The target is a DUF3224 domain-containing protein from Pseudomonadota; the sequence shown may be a single domain of it.

Target sequence: MRPRWLLLTPLALIAAAAAPERTPMHHATGTFEVKMTPEAQGDAPADGLPTSRMAIAKTFIGGMTGTATGTMLAAGTPQPGHPAGYVAIDQFSGSVDGKAGSFLLLHRGTIDKAGGAELSVIIAPDSGTGALEGIAGTFEIKIEGGKHEYDLAYTLPAA

Starting design, a 93-residue minibinder: SLFFFEFEFGDNILRVEVDDDNILTIKYGDFTVEVRLNGDDGTYFFFFEDSETYLEITLYEDDDTDDPNYRELIITLHDGDDETTFIFDIKLN

Computed backbone of the complex, before any changes:
Amino acid sequence: MRPRWLLLTPLALIAAAAAPERTPMHHATGTFEVKMTPEAQGDAPADGLPTSRMAIAKTFIGGMTGTATGTMLAAGTPQPGHPAGYVAIDQFSGSVDGKAGSFLLLHRGTIDKAGGAELSVIIAPDSGTGALEGIAGTFEIKIEGGKHEYDLAYTLPAA
Amino acid sequence: SLFFFEFEFGDNILRVEVDDDNILTIKYGDFTVEVRLNGDDGTYFFFFEDSETYLEITLYEDDDTDDPNYRELIITLHDGDDETTFIFDIKLN
């Protein structure tokens, strides 16, 4: 008659697998102004939606400081019973939270006939340059008191 | 010919200007549209990136005058459910 204790197995130190390192999500916020100039206008077709192509120039103040230039292609009029949509590509050049560089923003907006609106603006993957190399995230626009406010939600590669 | 107009609409000021080079500038808050007027009849549409605001600009010959340089300029601004329209008689250079 002899009780035997099994020794407790030692705590295994499990090394976490290395994940690709990125910063936590950052938010650069502020305001922007936008200037549009027509590049081409479609006729208003009898059975279709009017179309347009326009140059875009933006000036950013705040967490993003600098300019963006690009082009929008649009169709329709955004009012009740009238569907509308647009796509745009613009390139930001300047600084984000003091980090200098550039990147592309890809825009897609839709408005259905019930007035349901969706807007998606993303940083194009791998488009970052300079101190913004590897930047990834999204860009959100809202109107507050007649001002175009933005929120760039972004990450960078860890140092 | 210099032309200038301002009007409060919603939370912003609408500014309309035509300069001596026949450049129409429309500013509404943070948004600016710039169009070179060539004298041809036409309609221009611009979407604001807020998805609720757009601008329509129409240019015609002005039937009320013998001067071929006069145009009627119609500007319609939509801001959500709100709409306002302005009509100007302008002279192009």

The site lies mostly on the target's β-strands. Binder strand 4 pairs with the backbone of target V34 and M36, while strand 5 and the loop after it cover a largely nonpolar surface that includes target M54, A74, P78 and Y86. All structures and outcomes here are computed predictions, and none has been checked by experiment.

## Variant 1: T32F+F47I

Following T32F+F47I, the complex shows greatly impaired predicted binding relative to the starting design. Binder position 32 keeps its backbone hydrogen bonds and its contact with target K35. Binder F47 lies against target A74, G76, T77, P78, A84 and Y86, whereas isoleucine reaches only P78 and Y86. Losing the broad ring is a likely cause, although the two changes are not tested separately.

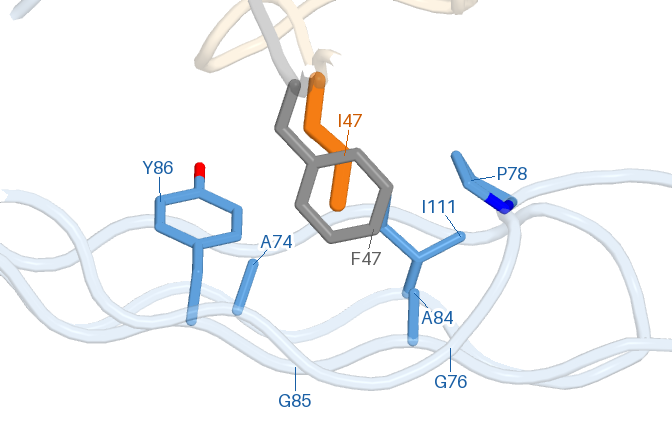
F47I near target A74, P78, A84 and Y86, with the old side chain gray, the new one orange and target residues blue. Here and below, any dashes link polar atoms that lie close in one sampled model; the text counts only contacts that most of the models share.

## Variant 2: E49G

E49G seems to diminish predicted affinity sharply. From its loop, binder E49 forms a salt bridge with target K58, hydrogen bonds to H107 and rests on M72. Glycine loses all of these and only grazes target I143. The binder also shifts, suggesting that the glutamate helps hold it in position.

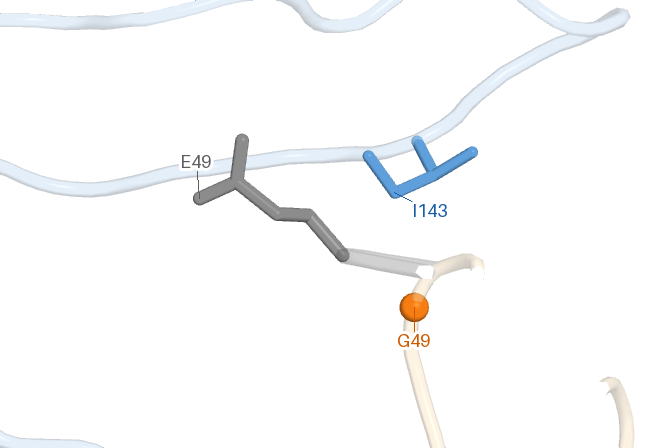
E49G beside target I143, with the old binder laid onto the new pose.

## Variant 3: D11H+E34K

The D11H+E34K variant is predicted to bind far less tightly than the best design so far. Binder D11 sits in a loop at the fringe of the site, while E34, on strand 4, forms a salt bridge with target K35. A lysine there would put two positive charges together. Repulsion is plausible, but the variant cannot be placed reliably on the target, so its contacts are unknown.

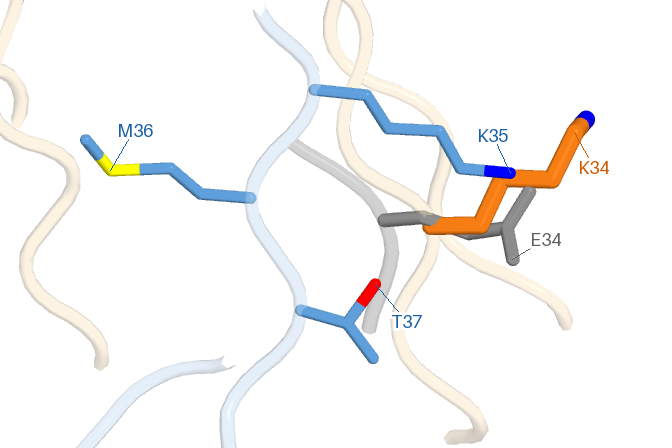
E34K near target K35, M36 and T37, with the variant laid onto the earlier design's pose.

## Variant 4: F47Y

Following F47Y, the modelled complex shows impaired binding. The tyrosine hydrogen bonds to the backbone of target G76 and reaches I111, but loses contact with T77 and Y86. Burying a hydroxyl in this mostly nonpolar patch may cost more than the new bond returns.

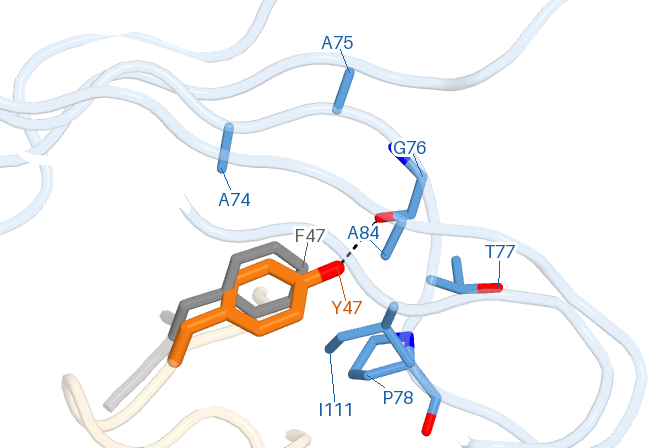
F47Y among target A74, G76, P78, A84 and I111.

## Variant 5: D30M

D30M seems to leave predicted affinity about intact. Binder D30, in a loop, sits close to the like charge of target E33. Methionine removes that pairing and adds contact with target T31 and K147, but gives up a hydrogen bond to the H148 backbone. These effects may cancel, and the starting design remains the best so far.

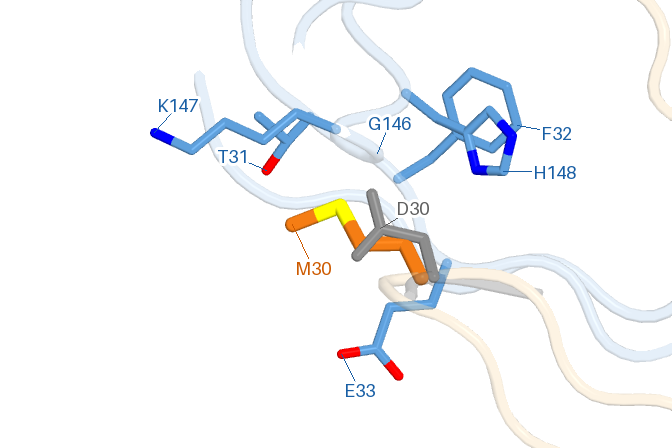
D30M near target T31, E33, K147 and H148.

## Variant 6: V35A+Y54E

The V35A+Y54E variant is expected to bind much less tightly than the best design so far. On binder strand 4, alanine still touches target P38, though it offers less surface than valine. On strand 6, binder Y54 lies against target P78 and Q79, and glutamate keeps only P78. Thinner nonpolar cover of either proline could explain the loss.

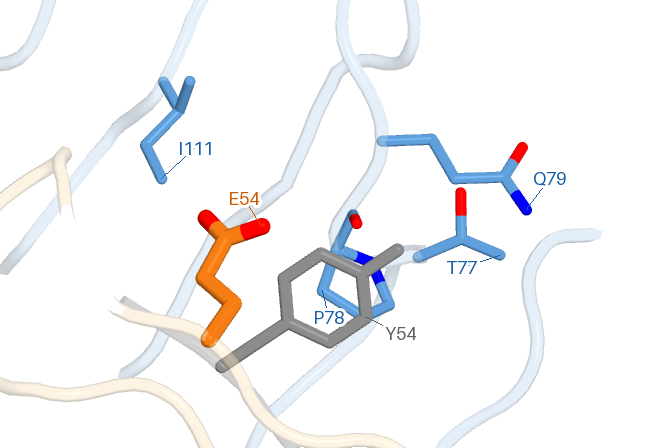
Y54E beside target T77, P78 and Q79.

## Variant 7: T32D+S51W

Following T32D+S51W, computed binding is severely impaired. Binder D32 keeps the threonine's contacts, although aspartate generally suits a strand poorly. Binder S51 touches only target I111, while tryptophan spreads onto residues including A84, Y86 and A117. The contacts alone do not explain the drop; a crowded loop or a less stable strand might.

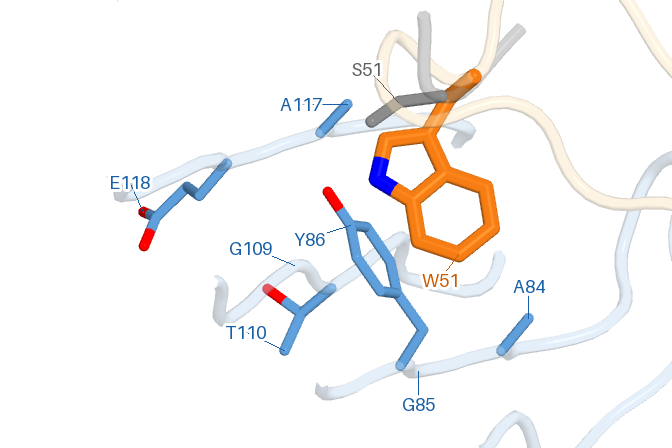
S51W among target A84, G85, Y86, G109, T110 and A117.

## Variant 8: F48D

F48D seems to enhance predicted affinity. Binder F48, in the loop after strand 5, has no consistent contact with the target. Aspartate touches target I143 and H148 and hydrogen bonds to the histidine. The gain probably comes from exchanging an idle hydrophobic ring for a short polar group with a partner in reach. F48D is carried forward in the new best design so far.

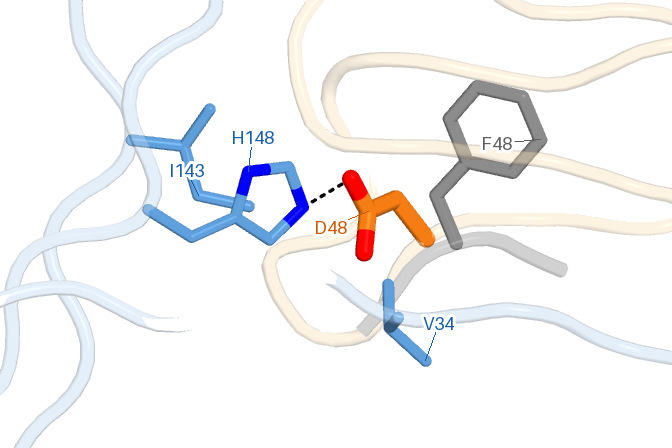
F48D near target V34, I143 and H148.

## Variant 9: F47P

The F47P variant is predicted to bind far less tightly than the best design so far, in which binder F47 rests on target A74, P78 and Y86. No dependable binding arrangement emerges. Proline removes the aromatic ring and lacks a backbone NH, so it may disrupt both the packing and strand 5 itself.

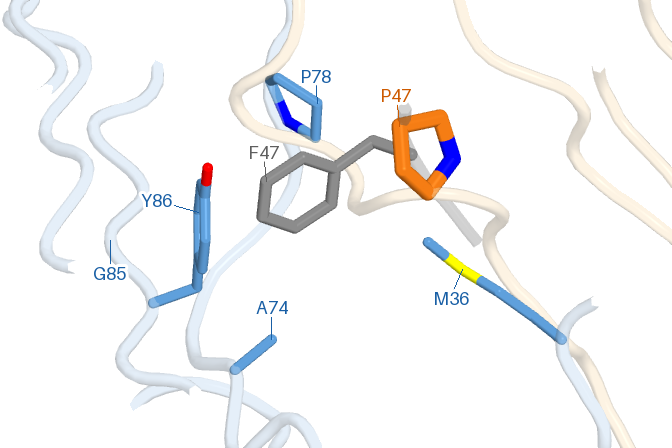
F47P near target A74, P78 and Y86, with the variant laid onto the earlier design's pose.

## Variant 10: D11Q+F31I

Following D11Q+F31I, the modelled complex shows strongly impaired binding. Binder position 11 loses only a glancing contact with target G145. On strand 4, binder F31 covers target V34 and M36, while isoleucine touches V34 and H148 instead. Losing M36 is the likelier cause, though this pair cannot establish it.

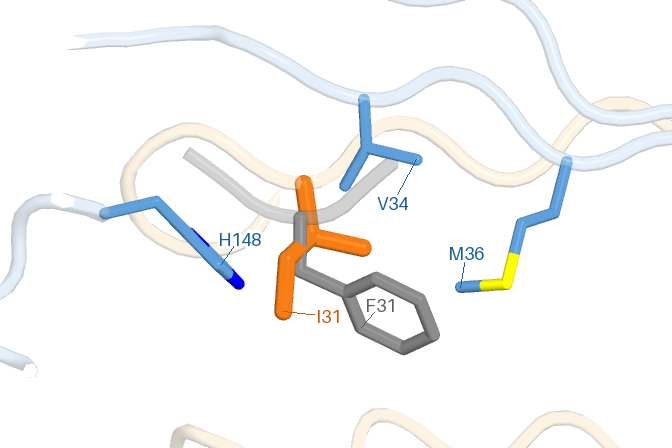
F31I beside target V34, M36 and H148.

## Variant 11: N12G+D30S

N12G+D30S seems to leave computed affinity roughly intact. Serine removes the negative charge beside target E33 and adds hydrogen bonds to the target's G146 backbone and H148 side chain. Binder K27 also gains a salt bridge with target E33. On binder strand 2, however, glycine loses the hydrogen bond from N12 to the backbone of target G145. The gains and the loss may offset each other, and the pair is not kept.

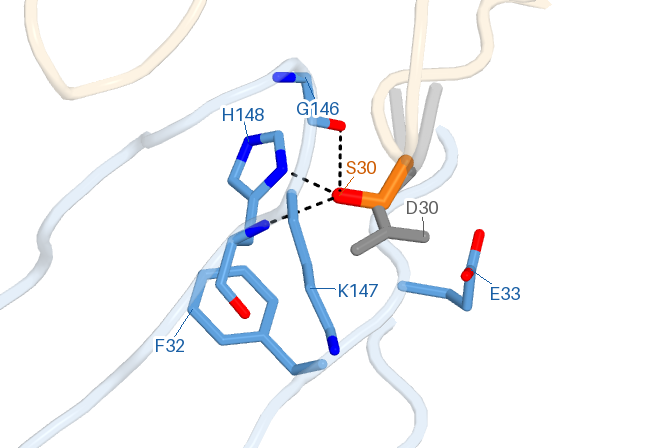
D30S near target E33, G146 and H148.

## Variant 12: D30H+F45D

The D30H+F45D variant is expected to bind about as tightly as the best design so far. Histidine relieves the like-charge pairing with target E33, which again bridges to binder K27, but it loses the hydrogen bonds to target G146 and H148. On strand 5, binder F45 touches target T77, whereas aspartate only skims Q41 and M54. Better charge matching may balance the lost contacts. Neither change is kept.

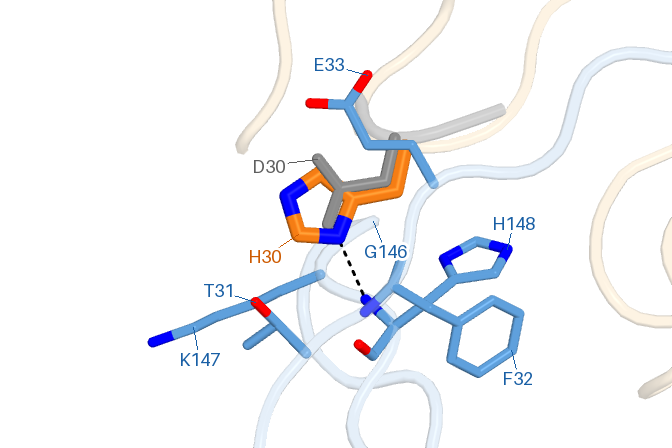
D30H near target E33, G146, K147 and H148.

## Variant 13: E34I

Following E34I, predicted binding is greatly impaired, and the binder's position on the target becomes uncertain. Isoleucine suits a strand but cannot replace the salt bridge from binder E34 to target K35. This single change suggests that losing the acid is costly even without the positive charge introduced in variant 3.

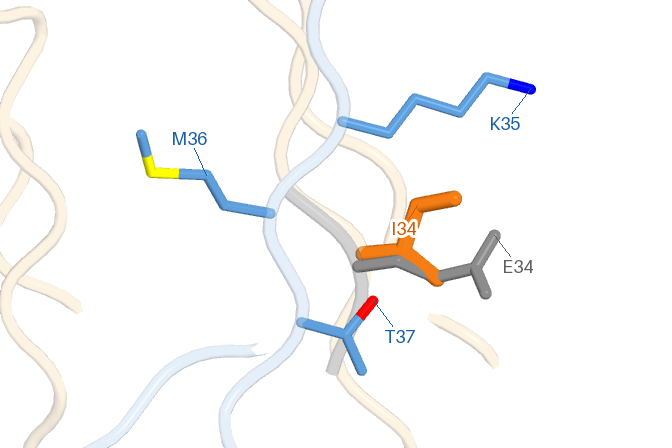
E34I beside target K35, M36 and T37.

## Variant 14: F46N

F46N seems to diminish modelled affinity drastically. Binder F46, on strand 5, nestles against target M36, P38 and M54. The variant has no trustworthy placement from which to read new contacts, but a small polar amide is presumably a poor match for these nonpolar side chains.

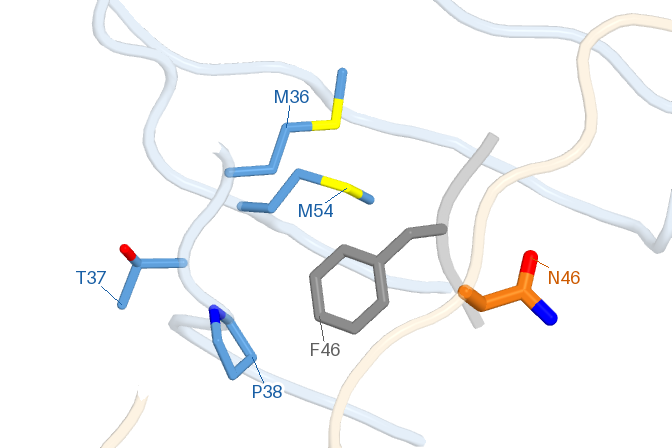
F46N near target M36, P38 and M54, with the variant laid onto the earlier design's pose.

## Variant 15: D30S+F45R

The D30S+F45R variant is predicted to bind more tightly than the best design so far. As in variant 11, binder S30 removes the like charge near target E33 and hydrogen bonds to G146 and H148, while binder K27 pairs with target E33. Arginine trades the phenylalanine's contact with target T77 for contact with P50 and a backbone hydrogen bond with S52.

The arginine may supply the gain, or the serine may pay off when binder N12 is retained. Neither change is tested alone, so the credit belongs to the pair. Both are carried forward alongside F48D.

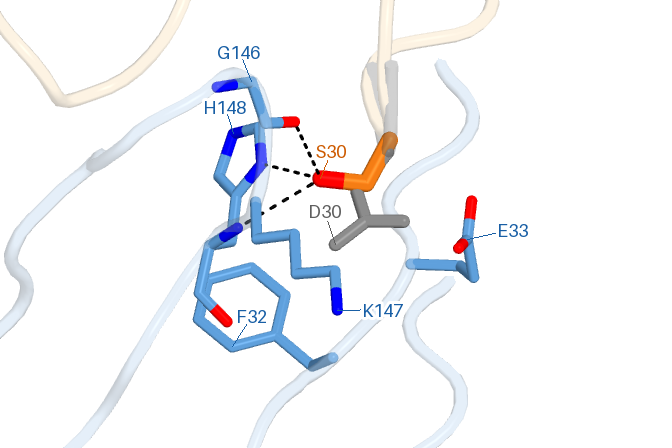
D30S beside target E33, G146, K147 and H148.

## Variant 16: E52K

Following E52K, the computed complex shows impaired binding. Binder E52, in a loop, has no lasting target contact, and lysine only brushes target G115 and A117, so direct contacts explain little. The effect may be indirect: binder Y44, R45 and F47 lose their respective links to target Q41, S52 and A74, although other contacts form nearby.

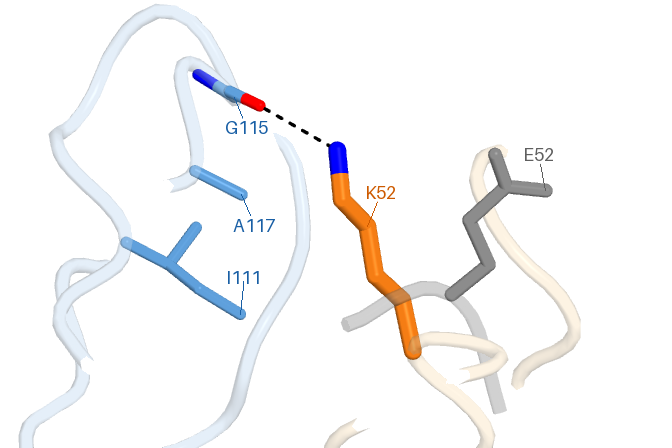
E52K near target I111, G115 and A117.

## Variant 17: D11G

D11G seems to leave predicted affinity essentially intact. Neither residue at this binder loop position engages the target steadily, and a lost contact between binder Y44 and target Q41 has no evident cost. The change is not kept. Tolerance here hints that E34K and F31I account for the losses in variants 3 and 10, though those carry different residues at position 11.

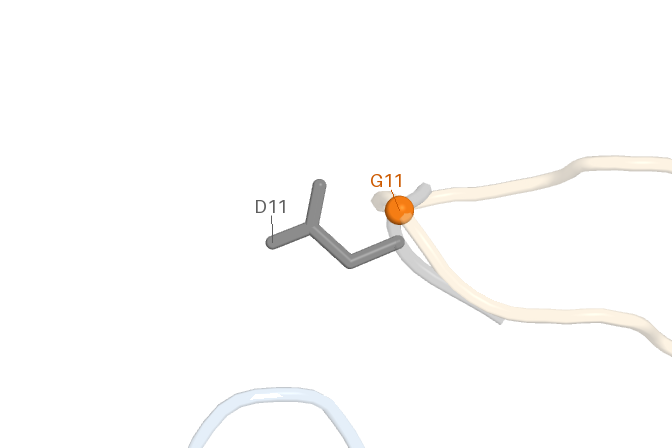
D11G, with no target residue close enough to be drawn.

## Variant 18: F31L

The F31L variant is expected to bind about as tightly as the best design so far. Like phenylalanine, leucine touches both target V34 and M36, whereas the isoleucine of variant 10 misses M36. Reach and shape therefore appear to matter more here than aromaticity. The change is not kept.

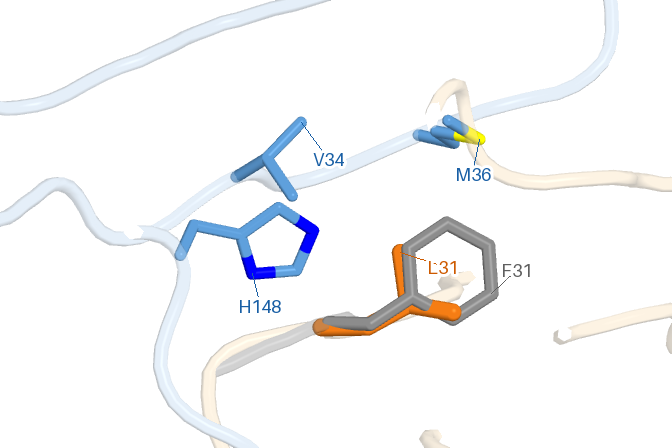
F31L beside target V34, M36 and H148.

## The final design

The best design overall is variant 15, which carries D30S+F45R+F48D. It is predicted to bind better than the starting design, and its interface is modelled with confidence.

Final sequence: SLFFFEFEFGDNILRVEVDDDNILTIKYGSFTVEVRLNGDDGTYRFFDEDSETYLEITLYEDDDTDDPNYRELIITLHDGDDETTFIFDIKLN

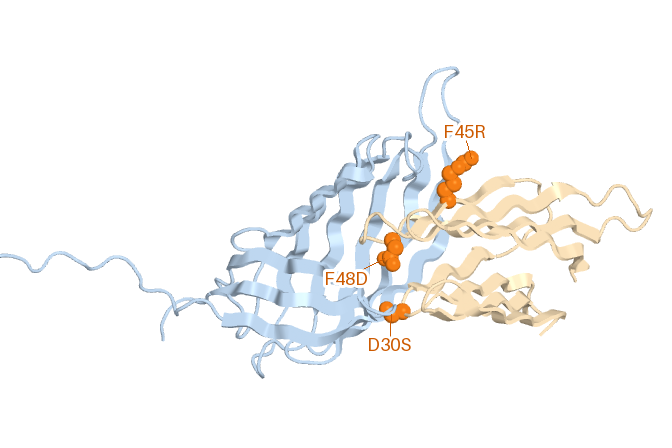
The whole final complex, with the target pale blue, the binder pale orange and the side chains that differ from the start as orange spheres.

## What this target wants from a binder

The predictions favor a binder strand paired with the backbone of target V34 and M36, supported by large nonpolar side chains. Binder position 31 accepts phenylalanine or leucine, both of which reach M36. Phenylalanine is the best residue tried at position 46, against target M36, P38 and M54, and at position 47, against the patch around target A74 and P78.

Around that core, they favor polar residues with specific partners: binder E34 for target K35, binder E49 for target K58 and H107, and binder D48 for target H148. Binder S30 and R45 help as a pair, although both positions appear fairly tolerant.

The predictions argue against removing the glutamate at binder position 34 or 49, making position 46 small and polar, placing tyrosine or proline at 47, or putting lysine at 52. Evidence from paired changes is less certain, but it favors keeping binder T32, V35, S51 and Y54 and avoiding isoleucine at 31 and 47. Extra contacts alone, such as those of a tryptophan at 51, do not ensure better predicted binding.